# Fitting a helical minibinder to a putative blue copper protein

The surface covered by the binder is a patch of short strand segments and adjoining loops on a putative blue copper protein from Flavihumibacter petaseus. Tyrosines and isoleucines lie there among small, polar and charged residues. All structures and changes in binding described here come from computation, and none has been measured at the bench.

Target sequence: MVFVSLAGCSKGDSYGSSGSNNNNGNNNTSTVLMENNNYSKASLTIKKGSTVTWKNNDYTTHNVTADDNSFNSGDIIAGYSYSRKFDASGTFPYHCTHHATMKATVVVN

The binder has 72 residues in three helices, with a loop between helices 1 and 2.

Starting binder sequence: DSARAEIRKVIDEMFSKIDAAQNGGPLLQSGMSKKKRKKLTKLNKQLETAAKKNNVKGAKKVADEKVKVALQ

In silico complex, binder last:
Amino acid sequence: MVFVSLAGCSKGDSYGSSGSNNNNGNNNTSTVLMENNNYSKASLTIKKGSTVTWKNNDYTTHNVTADDNSFNSGDIIAGYSYSRKFDASGTFPYHCTHHATMKATVVVN
Amino acid sequence: DSARAEIRKVIDEMFSKIDAAQNGGPLLQSGMSKKKRKKLTKLNKQLETAAKKNNVKGAKKVADEKVKVALQ
Repeated sequence: MVFVSLAGCSKGDSYGSSGSNNNNGNNNTSTVLMENNNYSKASLTIKKGSTVTWKNNDYTTHNVTADDNSFNSGDIIAGYSYSRKFDASGTFPYHCTHHATMKATVVVN
Repeated sequence: DSARAEIRKVIDEMFSKIDAAQNGGPLLQSGMSKKKRKKLTKLNKQLETAAKKNNVKGAKKVADEKVKVALQ
């Protein structure tokens, strides 16, 4: 197993915080798009037990890899989606292993 | 340039056809057979290659095949 140490992954948010909350804390499914080599939400806040779906809206391959490796979608091909239920509270920064600047965070309350 | 714009149009049409056939629901990889996943992974690589080379005709051919396989 090859380990790659990356600087700055623990900082969390970059831009466009979606933490302004309205219904972000409900137990519904939330969707994050992957397009233009980026995640559509830099920060997504959900309630414990909610499901997040990442949809690849690019023609390139992306993935959702936790910075601490606690979850990994594997490669998500164009037009397809990955879903994960978050049962534990916490802050979960993640990135795409194919695109170094592509990163975001899920906050579970 | 115009080749890159045409390739984006091909990709948008591909997604539109898949979305319409699925009533806008997500296509999840977790429920896909190994054979279907392998076919789509190969086609995705071919699409990326055609797009990188600005091969509009090749990208359209691959995108059409990808729609056909995705909706099987």

Each mutant is made from the template, the best design so far, and compared with it. Mutations are always in the binder, and residues of the target are marked as such.

## The helices and the connecting loop

Mutant 1 combines D19->N in helix 1, M32->F in the loop and L40->F in helix 2, and its predicted affinity is lower. It trades away a charge and adds two aromatic rings. Neither it nor the starting design can be placed reliably on the target, so contacts cannot explain the difference.

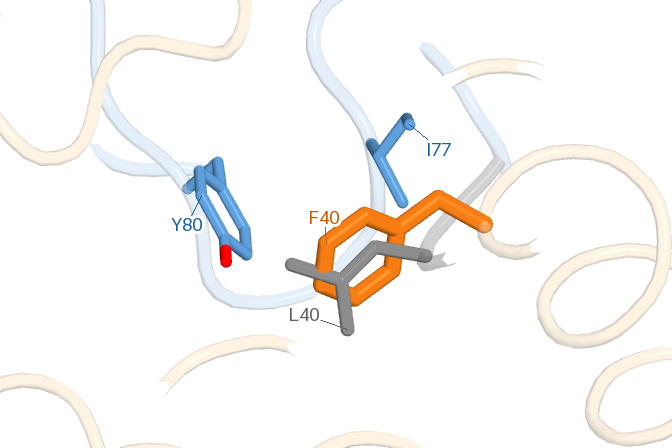
L40->F is shown near target I77 and Y80, with the old side chain in gray, the new one in orange and target residues in blue. In every panel, a dashed line is a polar contact in that particular model; the text counts only contacts that most of the models share.

With P26->Q in the loop and E48->L in helix 2, mutant 2 is predicted to bind more weakly. Removing proline generally loosens a backbone, and leucine makes a helix surface greasier, but the binder's position remains too uncertain to interpret either change.

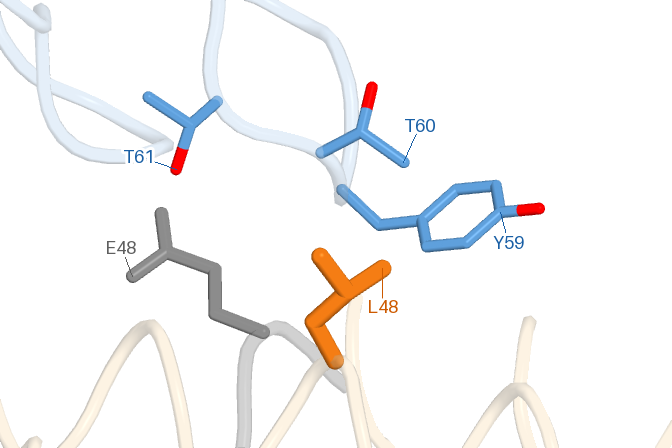
E48->L is shown with target Y59, T60 and T61.

Mutant 3 carries F15->W in helix 1 with K36->Q and L40->I in helix 2, and computed binding goes down. Again there is no dependable interface in which to look for a cause.

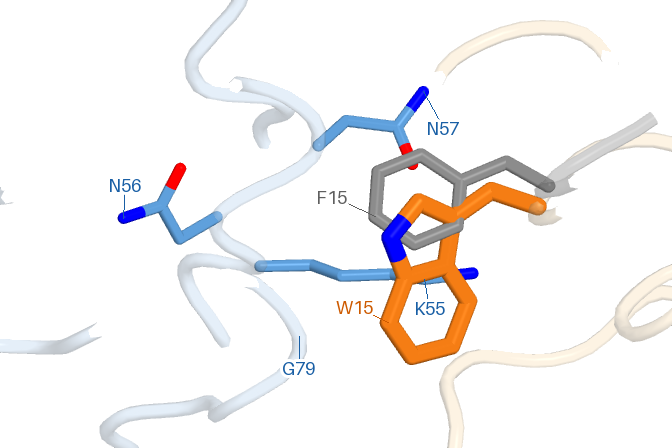
F15->W is shown with target K55, N56, N57 and G79, with the old binder laid onto the new pose.

In mutant 4, I11->F in helix 1, L28->A in the loop and A70->Y in helix 3 are together predicted to impair binding. Two side chains grow and one shrinks, and how the binder docks is still unresolved.

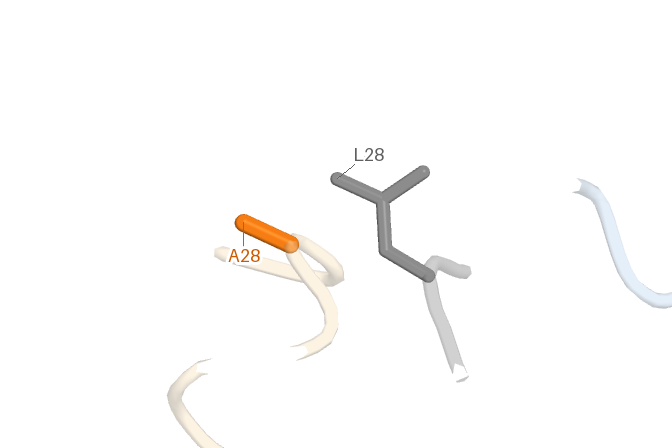
L28->A is shown with the old binder laid onto the new pose and no target residue near enough to draw.

Mutant 5 has only N44->R, in helix 2, and predicted affinity is lower. The loss belongs to this exchange of a short amide for a long, charged side chain, though no trustworthy contacts show why. The starting design remains the template.

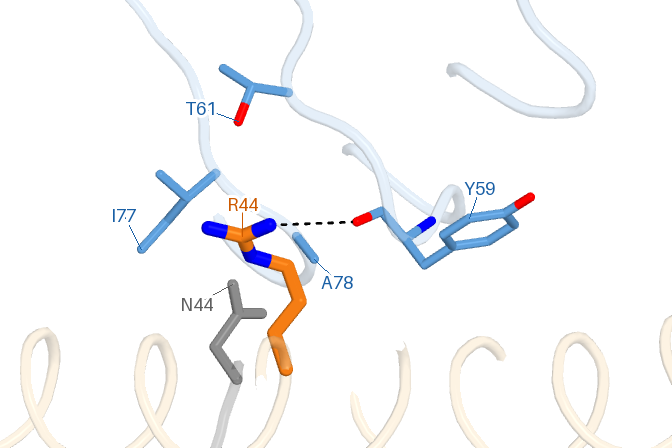
N44->R is shown in an overlay of the two binders, with target Y59, T61, I77 and A78.

The single mutation F15->I in mutant 6 is predicted to improve binding. The binder now takes a well-defined position, with I15 of helix 1 resting against target N57 and G79. Glycine has no side chain, so a helix can approach it closely. A reasonable inference is that isoleucine fits this close approach, whereas phenylalanine and the tryptophan of mutant 3 are too bulky. Mutant 6 becomes the template.

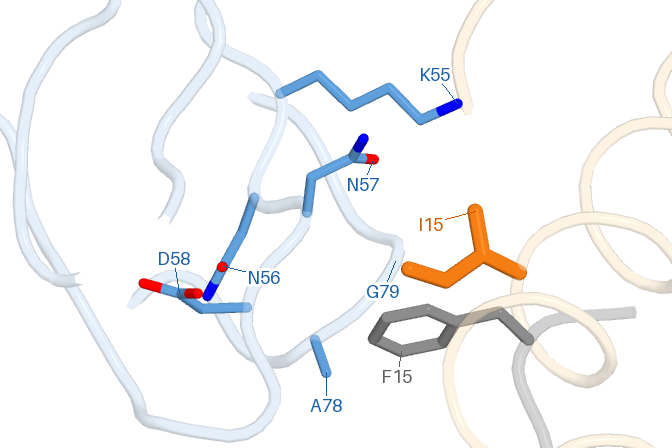
F15->I is shown among target residues including K55, N57 and G79.

## Around target Y80 and Y59

Mutant 7 pairs D19->K with L40->Y and is predicted to bind far more weakly. In the template, D19 forms a salt bridge with target K55 and L40 lies against target Y80; the mutant has no reliable placement at all. Lysine would face a like charge, and tyrosine may crowd the target's ring. Either could be responsible, and neither is kept.

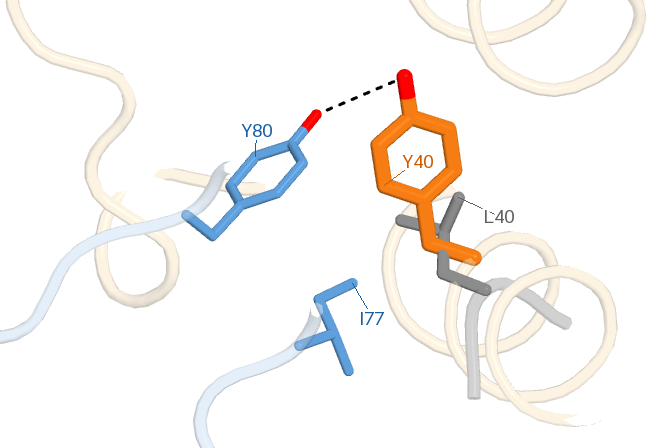
L40->Y is shown with target I77 and Y80.

For mutant 8, with L27->V and E48->N, computed binding is essentially unchanged. In the loop, valine retains both of leucine's interactions: packing against target Y80 and a backbone-to-backbone hydrogen bond with target S81. In helix 2, E48 contacts target Y59 and T60, but the shorter asparagine reaches only Y59. Binder P26 also loses touch with target T53. A level result can hide opposing effects, which this mutant alone cannot separate. The template stays.

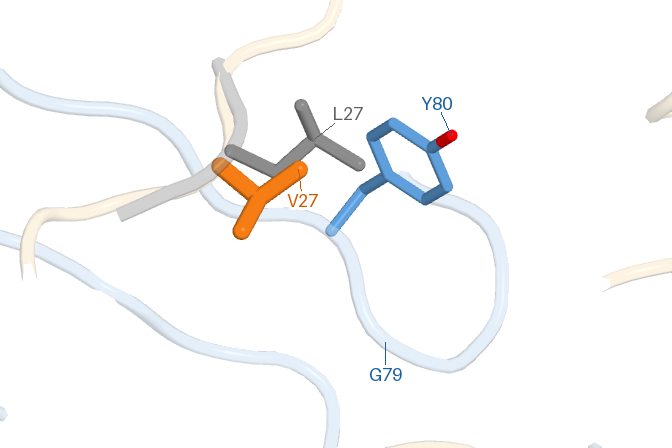
L27->V is shown with target G79 and Y80.

M32->L, alone in mutant 9, leaves predicted affinity about the same. Both side chains lean on target Y80, which suggests that either hydrophobic residue can do this job. Binder Q29 loses a hydrogen bond to the backbone of target I77, with no evident net cost. This mutant is not adopted.

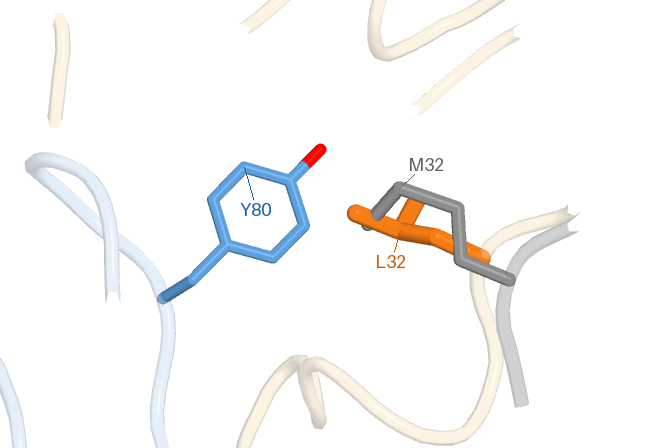
M32->L is shown beside target Y80.

Mutant 10 joins E48->L to K66->V in helix 3, a combination predicted to diminish binding. Leucine keeps the contact with target Y59 but gives up target T60, and valine cannot replace the hydrogen bond from K66 to the backbone of target A78. Binder N44 also loses its own bond to that backbone and its packing against target I77. A new hydrogen bond from binder R37 to the backbone of target D75 apparently does not compensate. The polar contacts around target A78 seem to matter, although the two mutations cannot be judged separately. Both are dropped.

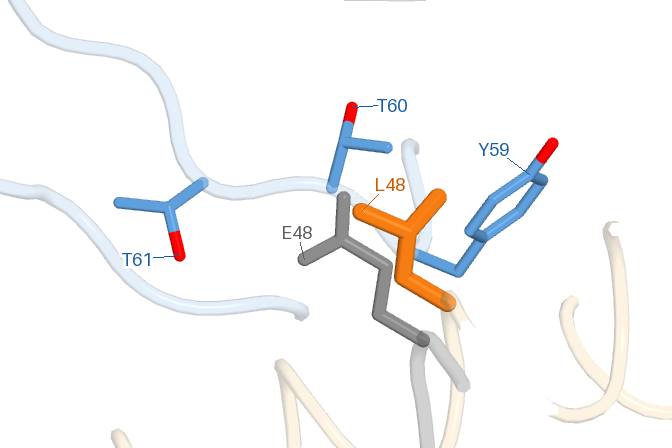
E48->L is shown beside target Y59, T60 and T61.

Mutant 11 carries L27->V by itself and is predicted to bind more tightly. The contacts with target Y80 and S81 are the same before and after, so they do not explain the gain. One possibility is that valine, a β-branched residue that favors extended backbones, steadies the loop where it pairs with the target strand. Comparison with mutant 8 suggests that E48->N cancels this benefit there. Mutant 11 is the new template.

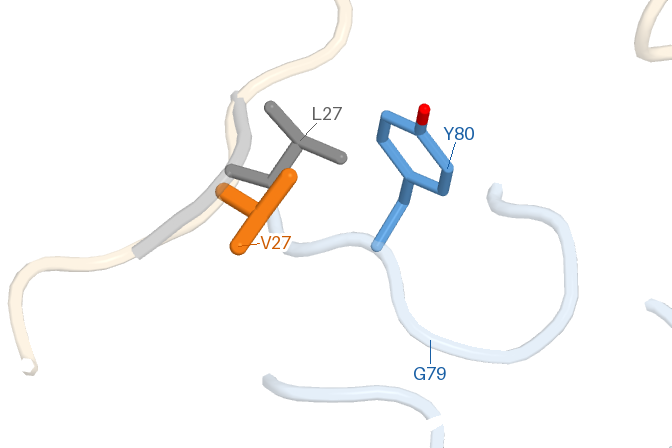
L27->V is shown next to target G79 and Y80.

Mutant 12 introduces I18->V, E48->K and A51->M, and computed binding goes down sharply. In the template, I18 just grazes target G79, E48 lies against target Y59 and T60, and A51 also meets Y59. The mutant no longer docks in a dependable way. Methionine may be too large for the space that alanine fills, but the charge reversal at 48 or the shortening at 18 could also contribute. The template is unchanged.

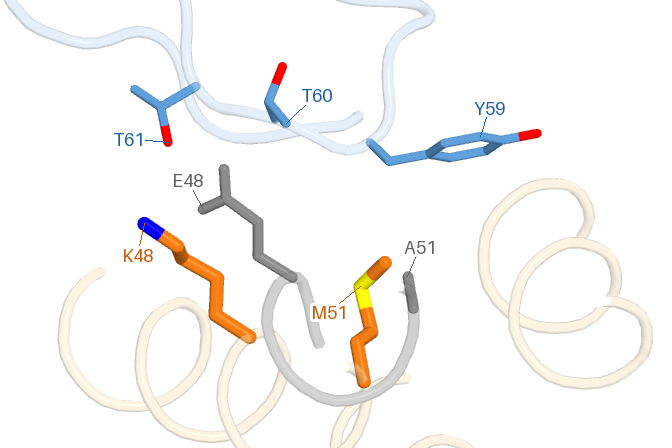
E48->K and A51->M are shown with target Y59, T60 and T61.

## Around target G79 and K55

With I18->L, M32->L and T41->I, mutant 13 has much higher predicted affinity. L18 settles against target G79, which isoleucine only brushes, and L32 maintains the contact with target Y80. In helix 2, I41 makes a glancing contact with target I77, whereas threonine has no lasting partner. Because M32->L is neutral in mutant 9, the gain probably comes from position 18, position 41 or both. Closer packing over the glycine is a plausible cause, but no mutant isolates it. All three mutations enter the template.

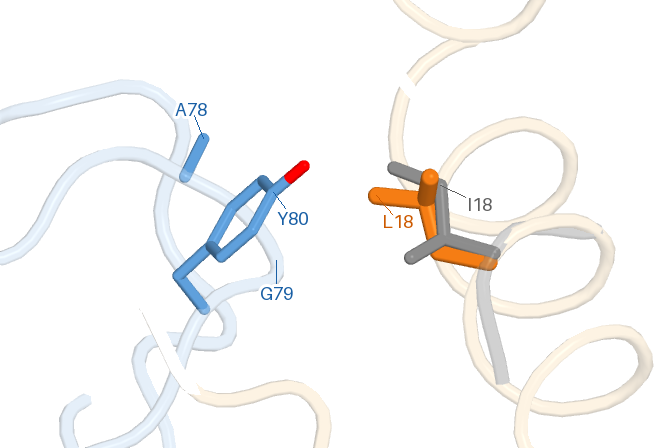
I18->L is shown in an overlay of the two binders, with target A78, G79 and Y80.

In mutant 14, L18->H, D19->S and I41->L are predicted to impair binding severely. Histidine packs against target Y80 instead of G79, serine gives up the salt bridge with target K55, and binder I7 loses target Y59. L41 makes fuller contact with target I77 than isoleucine does, but the losses along helix 1 appear to outweigh this. The mutant is set aside.

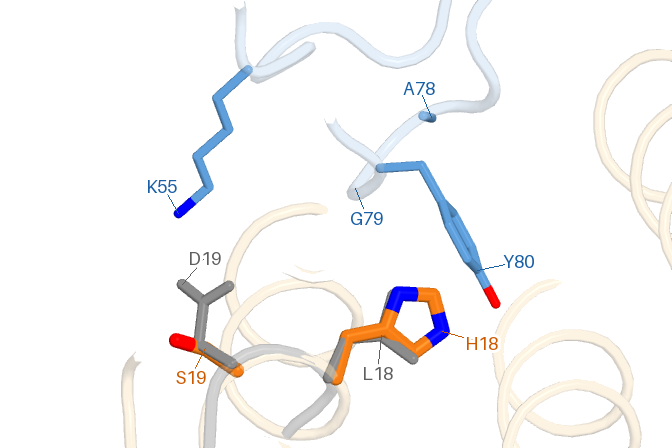
L18->H and D19->S are shown with target K55, A78, G79 and Y80.

Mutant 15 combines D19->E with R37->L, and computed binding goes up. Glutamate preserves the salt bridge with target K55, and its extra methylene may let the charges meet more comfortably. In helix 2, R37 has no persistent target contact, while leucine lightly touches target I77 and may add a little hydrophobic cover. The credit cannot be divided between the two, and both pass into the template.

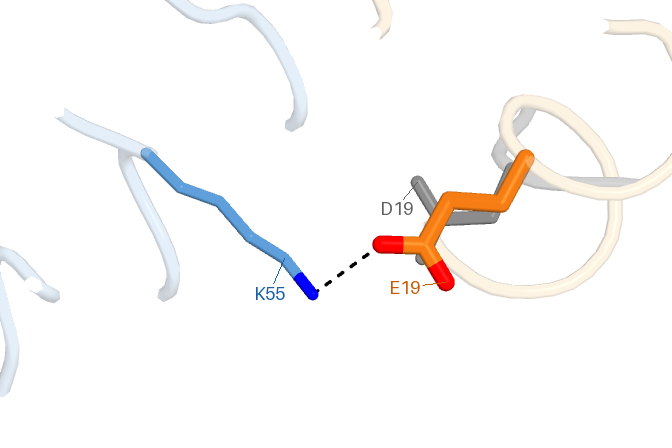
D19->E is shown with target K55.

## Along the target strand at Y80 and S81

Mutant 16, with V27->I, L28->F and A70->M, is predicted to bind more weakly. I27 keeps valine's contacts, and M70, like alanine, only skims target Y80. F28 spreads over target S81, Y82 and S83, where leucine covers S81 alone. However, binder Q29 loses its backbone pairing with target S81, and L18 loses its packing against target G79. The added bulk may shift the binder, so that wider coverage in one place costs a close fit in another. The template is retained.

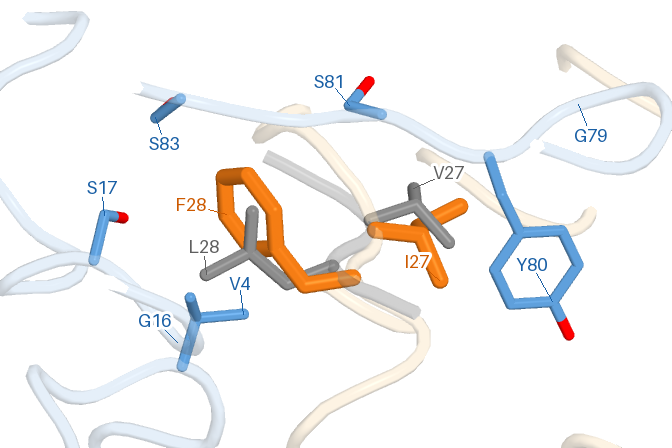
L28->F and V27->I are shown in an overlay of the two binders, with target residues including G79, Y80, S81 and S83.

E19->L and A70->D in mutant 17 are predicted to diminish binding greatly. Leucine still touches target K55 but cannot pair with its charge, while D70 packs against target Y80 and hydrogen bonds to it. Elsewhere, binder L18 gains contact with target Y80, L40 with target I77, and N44 with the backbone of target Y59. Meanwhile, binder I7 and M14 lose target Y59 and A78, respectively. The missing salt bridge is a likely cause, consistent with mutants 7 and 14, though partly burying an aspartate may also be costly. Neither mutation is kept.

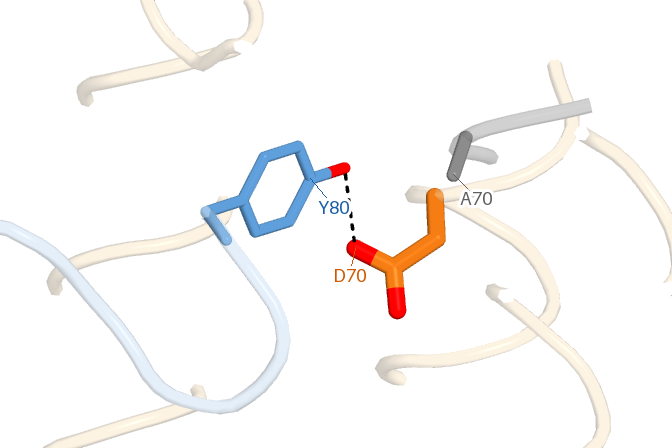
A70->D is shown beside target Y80.

## The whole interface

The best design is mutant 15, which carries F15->I, I18->L, D19->E, L27->V, M32->L, R37->L and T41->I. It is predicted to bind far more tightly than the starting design, and its interface is modelled with confidence.

Final binder sequence: DSARAEIRKVIDEMISKLEAAQNGGPVLQSGLSKKKLKKLIKLNKQLETAAKKNNVKGAKKVADEKVKVALQ

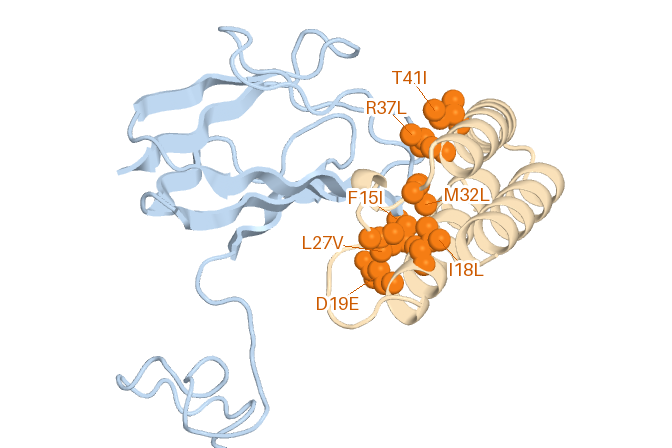
The final complex is shown with the target in pale blue, the binder in pale orange and the side chains that differ from the start as orange spheres.

On helix 1, the predictions favor medium-sized aliphatic side chains over target G79, with isoleucine at 15 and leucine at 18. They also favor an acid at 19, opposite target K55. Every mutant that removes this salt bridge has much lower predicted affinity, although each has other mutations too. Binder I7 and I11 extend the interface to target Y59, M14 covers target A78, and R8 bonds to the backbone of target N57.

In the loop, the predictions favor valine at 27, with V27 and Q29 pairing their backbones with target S81. Binder V27, L32 and L40 give target Y80 a hydrophobic surround, and methionine serves about as well at 32. On helix 2, E48, A51 and K52 lie against target Y59, and no mutant that replaces E48 improves predicted binding. The backbone of target A78 appears to want hydrogen-bonding partners, supplied by binder N44 and K66.

The predictions argue against an aromatic ring at 15 and against losing the negative charge at 19. More tentatively, they disfavor extra bulk at 28, 40 and 51, and any new contact gained at the expense of helix 1 packing or the existing hydrogen bonds to the target's backbone.